Designing a nanobody against replication factor A protein 3

The target is replication factor A protein 3 from Pezizomycotina fungi, the small subunit of a complex that binds single-stranded DNA.

Its sequence is: MADQTPRINAPLLEQFTHQTVRILGKVTQLRGEQATIDASGNINLHLNRDSHLTLNNAVEVIGKVNQDLSVRVLSSTDFGSNIDFTAADAVVDVTHRYKEIFYGED

The starting binder, a 118-residue nanobody, is: QVQLQESGGGLVQAGGSLRLSCAASGSTSSPLIMGWYRQAPGKEREFVAAILIFGIANYADSVKGRFTISRDNAKNTVYLQMNSLKPEDTAVYYCAVVVLEGEPTLYWGQGTQVTVSS

Predicted starting complex, target first:
């Protein structure tokens, strides 16, 4: 089976509490073990020692959504500074709408 | 008005390789998702691989490690490199794309036959 970790953005956080998710967002703040990304809204991240985020770059995080809607980061991948976030939001929508096309479900 | 042109199918020996291509024309933007799907006689169509506009790919477990999906956004073309082919890979392979045209819209290709002989 294909990887089925859901891709979400900020408006979907409440629906995915206690679940592991993938989020592509722009790093807007970095302070110690905490960061903020913008993925159609601000998302607070709790980083780990292996997390290497770059201010103003896009990053894809895999993490667990806490009850307070922050995300505990499990892994991160830098996507640089050349991401079209209008397309990123559309991808969130279409991967949930057309699960059979990207995830192979159904 | 998006049109899909598949190519690269054919007859190949087990252990061999083929490269499928699918060009999407008539679109003003790069497809959000491009993918490959296959249907063997008497079976349901199954997912093979798909790739997002950002280059993030997903594969069926049965092809992982043997097949590689890639895309050229300048040409709106998706490719499937199929290595170490097995007779069970024999199927009609379909291209599909999701394009943002106001609303997300799904288009399917006509299919190209892949036959792997033992």
């Amino acid at each position: 089976m294909a990887d089925q970790t859901p891709r979400i953005n900020a408006p979907l956080l409440e629906q995915f509490t206690h679940q592991t998710v993938r989020i592509l967002g722009k790093v807007t703040q970095l302070r110690g073990e905490q960061a903020t990304i913008d993925a159609s809204g601000n998302i607070n991240l709790h980083l780990n020692r292996d997390s290497h985020l770059t201010l103003n770059n896009a990053v894809e995080v895999i993490g667990k959504v806490n009850q307070d809607l922050s995300v505990r980061v499990l892994s991160s991948t830098d996507f640089g500074s050349n991401i079209d976030f209008t397309a990123a939001d559309a991808v969130v929508d279409v991967t949930h709408r057309y699960k059979e096309i990207f995830y192979g479900e159904d | 008005q998006v049109q899909l042109q598949e190519s690269g199918g054919g007859l190949v020996q087990a252990g061999g390789s083929l490269r499928l291509s699918c060009a999407a024309s008539g679109s003003t933007s790069s497809p959000l998702i491009m993918g490959w799907y296959r249907q063997a006689p008497g079976k349901e169509r199954e997912f093979v691989a798909a790739i997002l506009i950002f280059g993030i790919a997903n594969y069926a477990d049965s092809v992982k490690g043997r097949f590689t999906i890639s895309r050229d956004n300048a040409k709106n073309t998706v490719y499937l490199q199929m290595n170490s082919l097995k007779p069970e890979d024999t199927a009609v392979y379909y291209c599909a794309v999701v394009v943002l045209e106001g609303e997300p819209t799904l288009y399917w290709g006509q299919g190209t036959q892949v036959t792997v002989s033992s």

Residues are numbered sequentially along each chain, without an antibody numbering scheme. The site centres on a helical stretch of the target that includes A87, A90, V91, V94, R97, I101 and F102, along with strand residues L24 and F79 and the N-terminal loop.

All structures and outcomes here are computed rather than measured, with changes in binding reflecting how a structure prediction model rates each variant's interface. Each step edits the current lead, which at first is the starting design, and is judged against it.

Is binding impaired by L52N? Yes, it is predicted to be severely impaired. The binder's L52, in CDR2, lies against the target's R7, V91 and F102, and with asparagine there the model cannot place the nanobody reliably. The two side chains are similar in size, so polarity in a largely greasy spot is the likely problem.

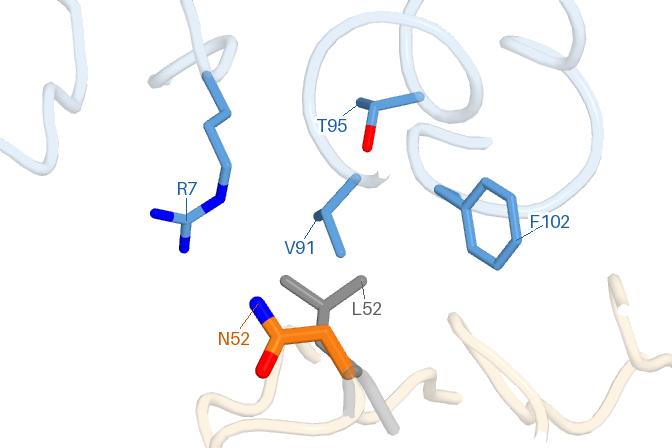
Close-up of L52N, with the old side chain in gray, the new one in orange, and target residues R7, V91, T95 and F102 in blue. Each close-up shows one of several predicted models, with close polar atoms joined by dashes; some don't hold up in repeat predictions, and the text doesn't count them.

Which direction does the affinity for the target move with I33T? Sharply downward, in the prediction. The binder's I33, in CDR1, touches the target's V94, I101 and F102, while the variant has no dependable docked structure. Threonine keeps the branched shape but is shorter and carries a hydroxyl, which probably suits these nonpolar neighbours poorly.

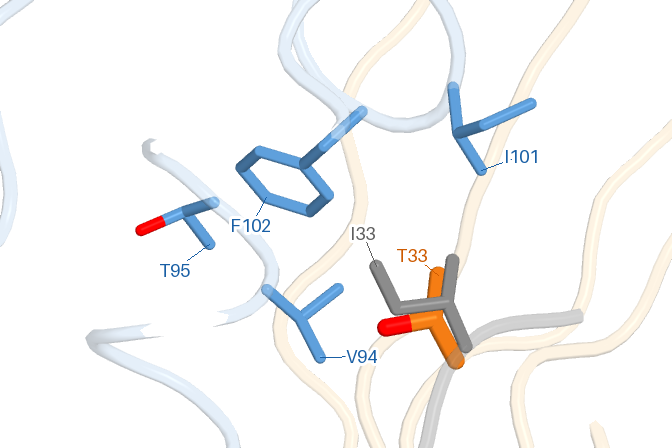
I33T beside target residues V94, T95, I101 and F102.

If L52S+P104L went into the binder, would the complex be more or less stable? Far less stable, the model predicts, with no trustworthy binding arrangement. Serine replaces the hydrophobic L52, and leucine replaces a CDR3 proline that rests on the target's V94 and R97. The earlier L52N step makes serine a suspect, but the two effects cannot be separated.

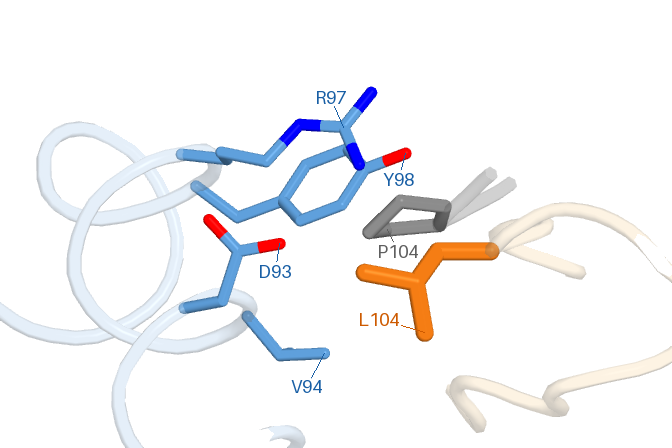
P104L beside target residues D93, V94, R97 and Y98.

Does L52N+F54L impair binding? Yes, predicted binding suffers greatly. The binder's F54, in CDR2, spreads its ring across the target's L24, I83, A87 and A88, and the double variant is too uncertainly placed to show new contacts. Since L52N alone is already very damaging, this step says little about leucine at 54.

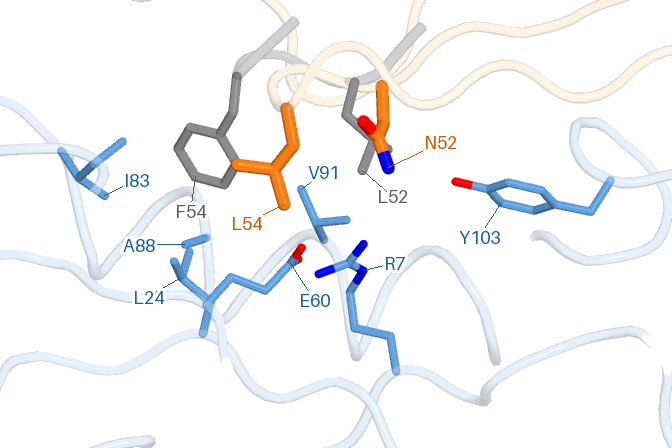
L52N+F54L among target residues including R7, L24, I83, A88 and V91.

Which way does affinity move with I33R? Steeply downward, by the model's estimate, and no convincing complex emerges. Arginine brings a long, charged side chain to where isoleucine meets the target's V94, I101 and F102. None of these can offset a buried charge, which probably explains the loss.

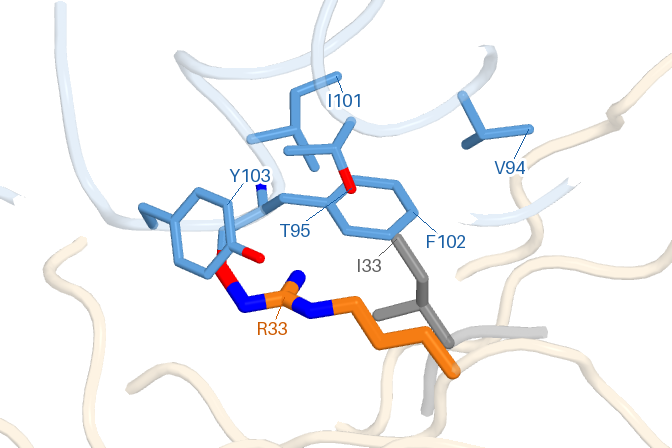
I33R beside target residues V94, T95, I101, F102 and Y103.

Would F54W+N58K make the complex more or less stable? It is predicted to be much less stable. Tryptophan enlarges the ring at 54, while lysine replaces a CDR2 asparagine that hydrogen bonds to the backbone of the target's D3 and F102. The model finds no reliable fit, and this step alone cannot assign the blame.

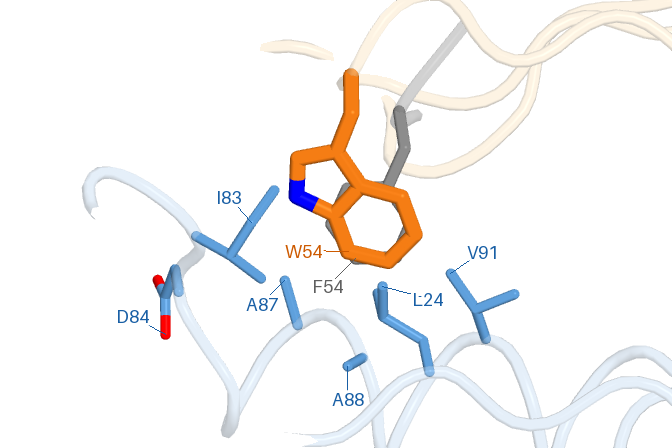
F54W beside target residues L24, I83, D84, A87, A88 and V91.

Is binding impaired by I33A? Yes, modelled binding is weaker. Alanine still touches the target's F102 but no longer reaches V94 or I101, and the binder's CDR2 loses contacts with the target's D3, R7 and F79, despite gains elsewhere. Alanine costs less than threonine or arginine, suggesting that position 33 needs nonpolar character first and sufficient bulk second.

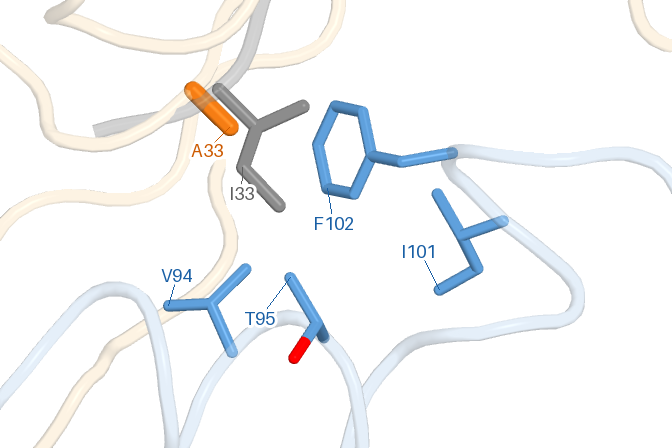
I33A beside target residues V94, T95, I101 and F102.

Where does affinity go with F54W alone? Downward, according to the prediction. Tryptophan keeps the target's L24 and A88 and reaches V91, but gives up I83 and A87, and the binder's N58 loses its hydrogen bond to the target's D3. The larger ring appears to shift the fit. The loss is milder than with F54W+N58K, implying that lysine adds harm in that pair.

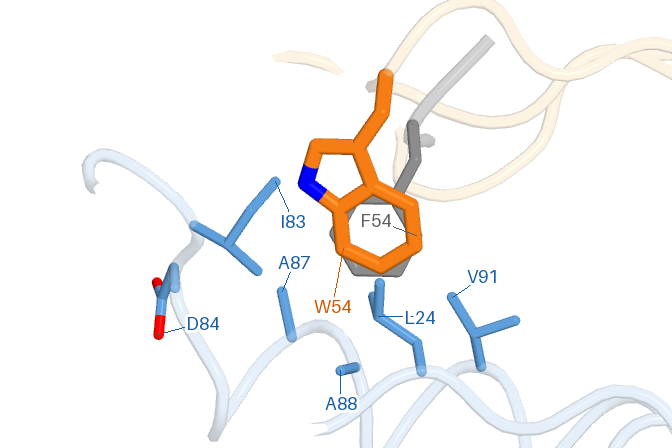
F54W with target residues L24, I83, D84, A87, A88 and V91.

With L32P in the binder, would the complex be more or less stable? Its computed stability falls a long way. The binder's L32, in CDR1, lies along the target helix at A90, V91 and V94, and the proline variant cannot be docked with confidence. Proline has less reach and constrains the backbone, and either could matter.

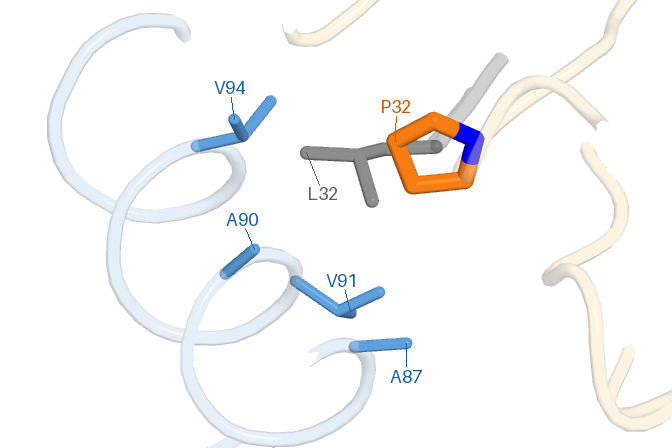
L32P beside target residues A87, A90, V91 and V94.

Does S29V+E103P impair binding? Yes, binding is expected to weaken, so the starting design remains the current lead. Binder position 29, in CDR1, has no lasting target contact before or after. In CDR3, proline removes E103's glancing contact with the target's R97, and elsewhere the binder's I33 parts from the target's I101. Lost charge attraction or a stiffer loop may contribute, but neither edit is isolated.

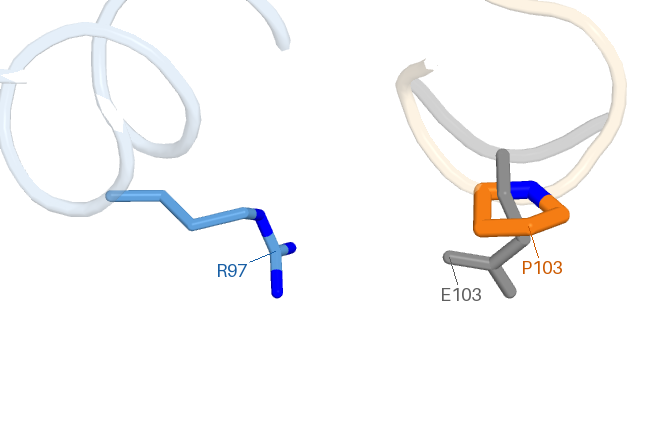
E103P beside target residue R97.

Which direction does affinity move with P104R? Upward, in the prediction, and this variant becomes the current lead. Proline touches the target's V94 and R97. Arginine keeps V94, reaches A90, forms a salt bridge with D93 and makes a backbone hydrogen bond to Y98, while the backbone of the binder's E103 gains a hydrogen bond to the target's R97. These gains seem to outweigh bringing another positive charge close to R97.

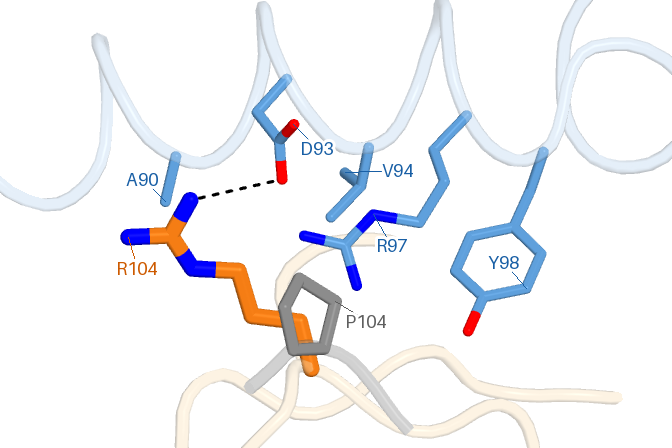
P104R beside target residues A90, D93, V94, R97 and Y98.

If L52F were added, would the complex be more or less stable? Far less stable, as modelled. Phenylalanine keeps the target's R7 and V91 but loses F102, and the binder's framework residue F47 comes away from the target's F102 and G104. Taken with the polar replacements, this suggests that position 52 needs leucine's shape as well as its hydrophobicity.

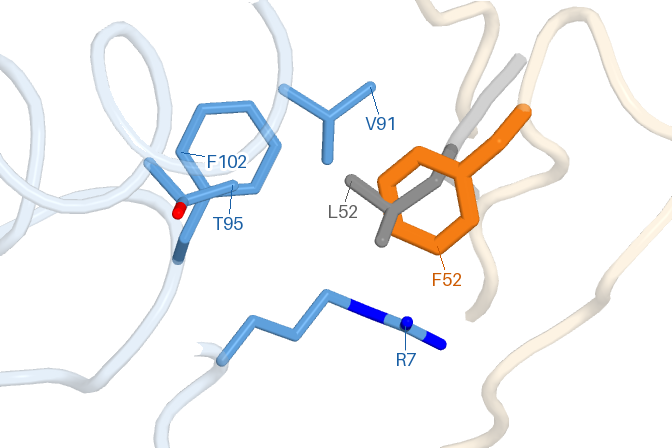
L52F beside target residues R7, V91, T95 and F102.

Is binding impaired by R104P+T105R? Yes, the prediction is for weaker binding. Restoring proline removes the salt bridge to the target's D93 and the backbone hydrogen bond to Y98. The binder's T105 only grazes the target's Y98, and arginine in its place finds no consistent partner. A positive charge one position along the loop apparently cannot stand in for R104.

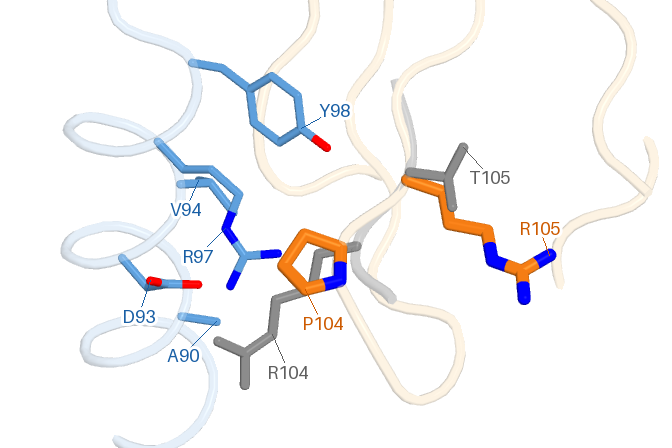
R104P+T105R beside target residues A90, D93, V94, R97 and Y98.

Which way does affinity move with F54L? Predicted affinity moves downward. Of the target's L24, I83, A87 and A88, leucine retains only A88, and new contacts in the binder's CDR3 do not appear to compensate. Since both a smaller and a larger side chain fare worse, phenylalanine seems well sized for this patch.

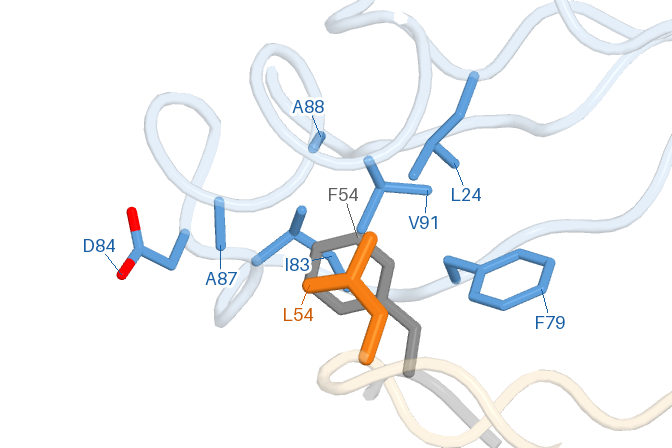
F54L among target residues including L24, I83, A87 and A88.

Would L100K+R104P leave the complex more or less stable? About equally stable in the model, so the current lead keeps L100 and R104. Proline gives up the salt bridge to the target's D93 but this time retains the backbone hydrogen bond to Y98. Lysine brushes the target's A90, as leucine does, and also D93. Meanwhile the binder's E103 trades its backbone hydrogen bond to the target's R97 for a salt bridge, which may make up the difference.

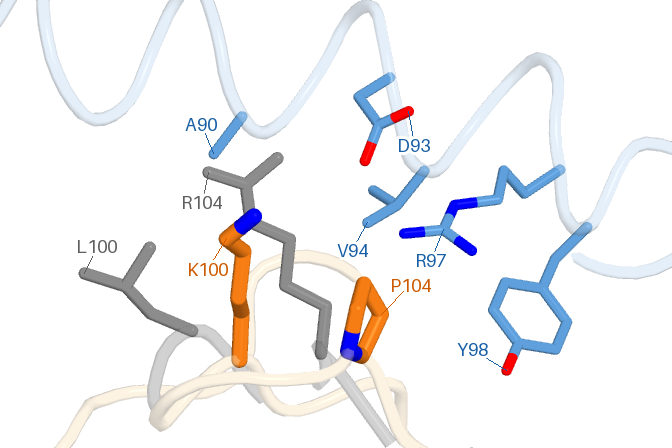
L100K+R104P beside target residues A90, D93, V94, R97 and Y98.

Does L32F impair binding? Yes, and the predicted loss is large. Phenylalanine keeps the target's A87, A90 and V91 but loses V94. Farther away, the binder's F47, N58 and D61 lose contacts with the target's N-terminus, as though the bulky ring tilts the nanobody. Like proline, it seems to match this helix surface less well than leucine.

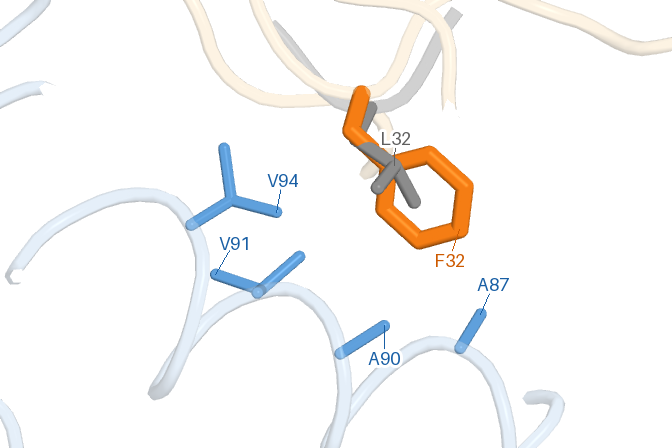
L32F beside target residues A87, A90, V91 and V94.

Where does affinity go with N58S? Downward, as computed. Asparagine hydrogen bonds to the backbone of the target's D3 and F102, whereas serine bonds to Q4 instead. The binder's F47 also loses the target's F102 and G104. Serine is probably too short to bridge the two target segments as the amide does.

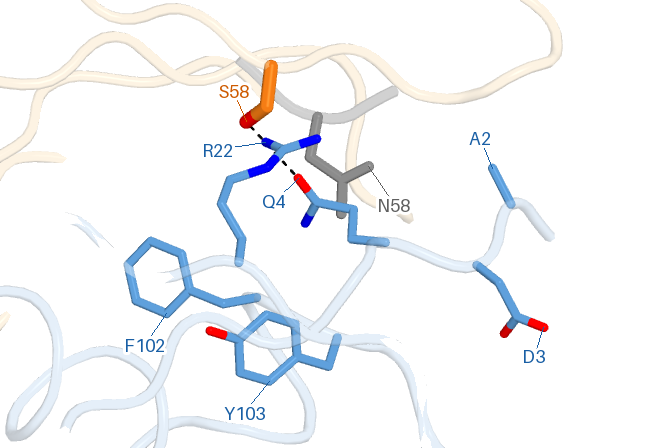
N58S among target residues including D3, Q4 and F102.

If S30T+V99I went into the binder, would the complex be more or less stable? More stable, the model predicts, and both edits join the current lead. Neither position, 30 in CDR1 or 99 in CDR3, holds a contact with the target before or after. Elsewhere, the binder's I33 gains the target's T95, and the binder's T105 settles against the target's Y98 with a hydrogen bond, while the binder's D61, E103 and R104 each give up an interaction. The slightly larger side chains may reshape the loops, but the contacts do not settle the cause or show which edit matters.

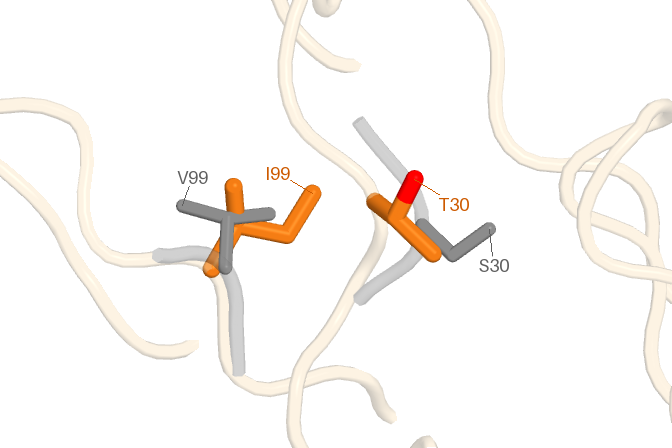
S30T+V99I, with no target residue near enough to be drawn.

The best design overall is therefore S30T+V99I+P104R, which has a confidently modelled interface and is predicted to bind far better than the start.

Its sequence is: QVQLQESGGGLVQAGGSLRLSCAASGSTSTPLIMGWYRQAPGKEREFVAAILIFGIANYADSVKGRFTISRDNAKNTVYLQMNSLKPEDTAVYYCAVVILEGERTLYWGQGTQVTVSS

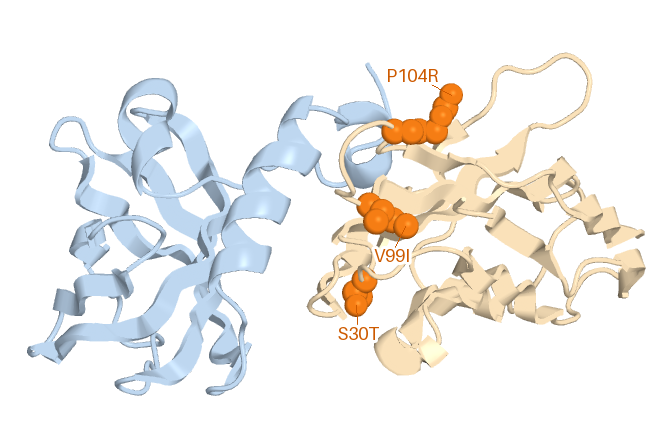
The whole final complex, with the target pale blue, the binder pale orange, and the side chains changed by S30T+V99I+P104R as orange spheres.

Against this target, the predictions favor a closely fitted hydrophobic core. The binder's L32 and I33 cover the target's helical surface from A90 to F102, its L52 meets the target's R7, V91 and F102, and its F54 covers the target patch around L24 and I83. Asparagine is favored at binder position 58, where it links two stretches of target backbone. The binder's Y37, F47, L106 and W108 also gather around the target's I101, although no step tests them.

The predicted gains lie around this core, in T30 with I99 as a pair and in arginine at 104. That arginine reaches the target's D93 when introduced, but it is not among the final model's main contacts, and K100 with P104 does about as well where tested, so the salt bridge may be dispensable. The predictions favor avoiding polar residues at binder positions 33 and 52, proline at 32, aromatic rings at 32 and 52, shorter side chains at 33 and 58, and either a larger or a smaller side chain at 54.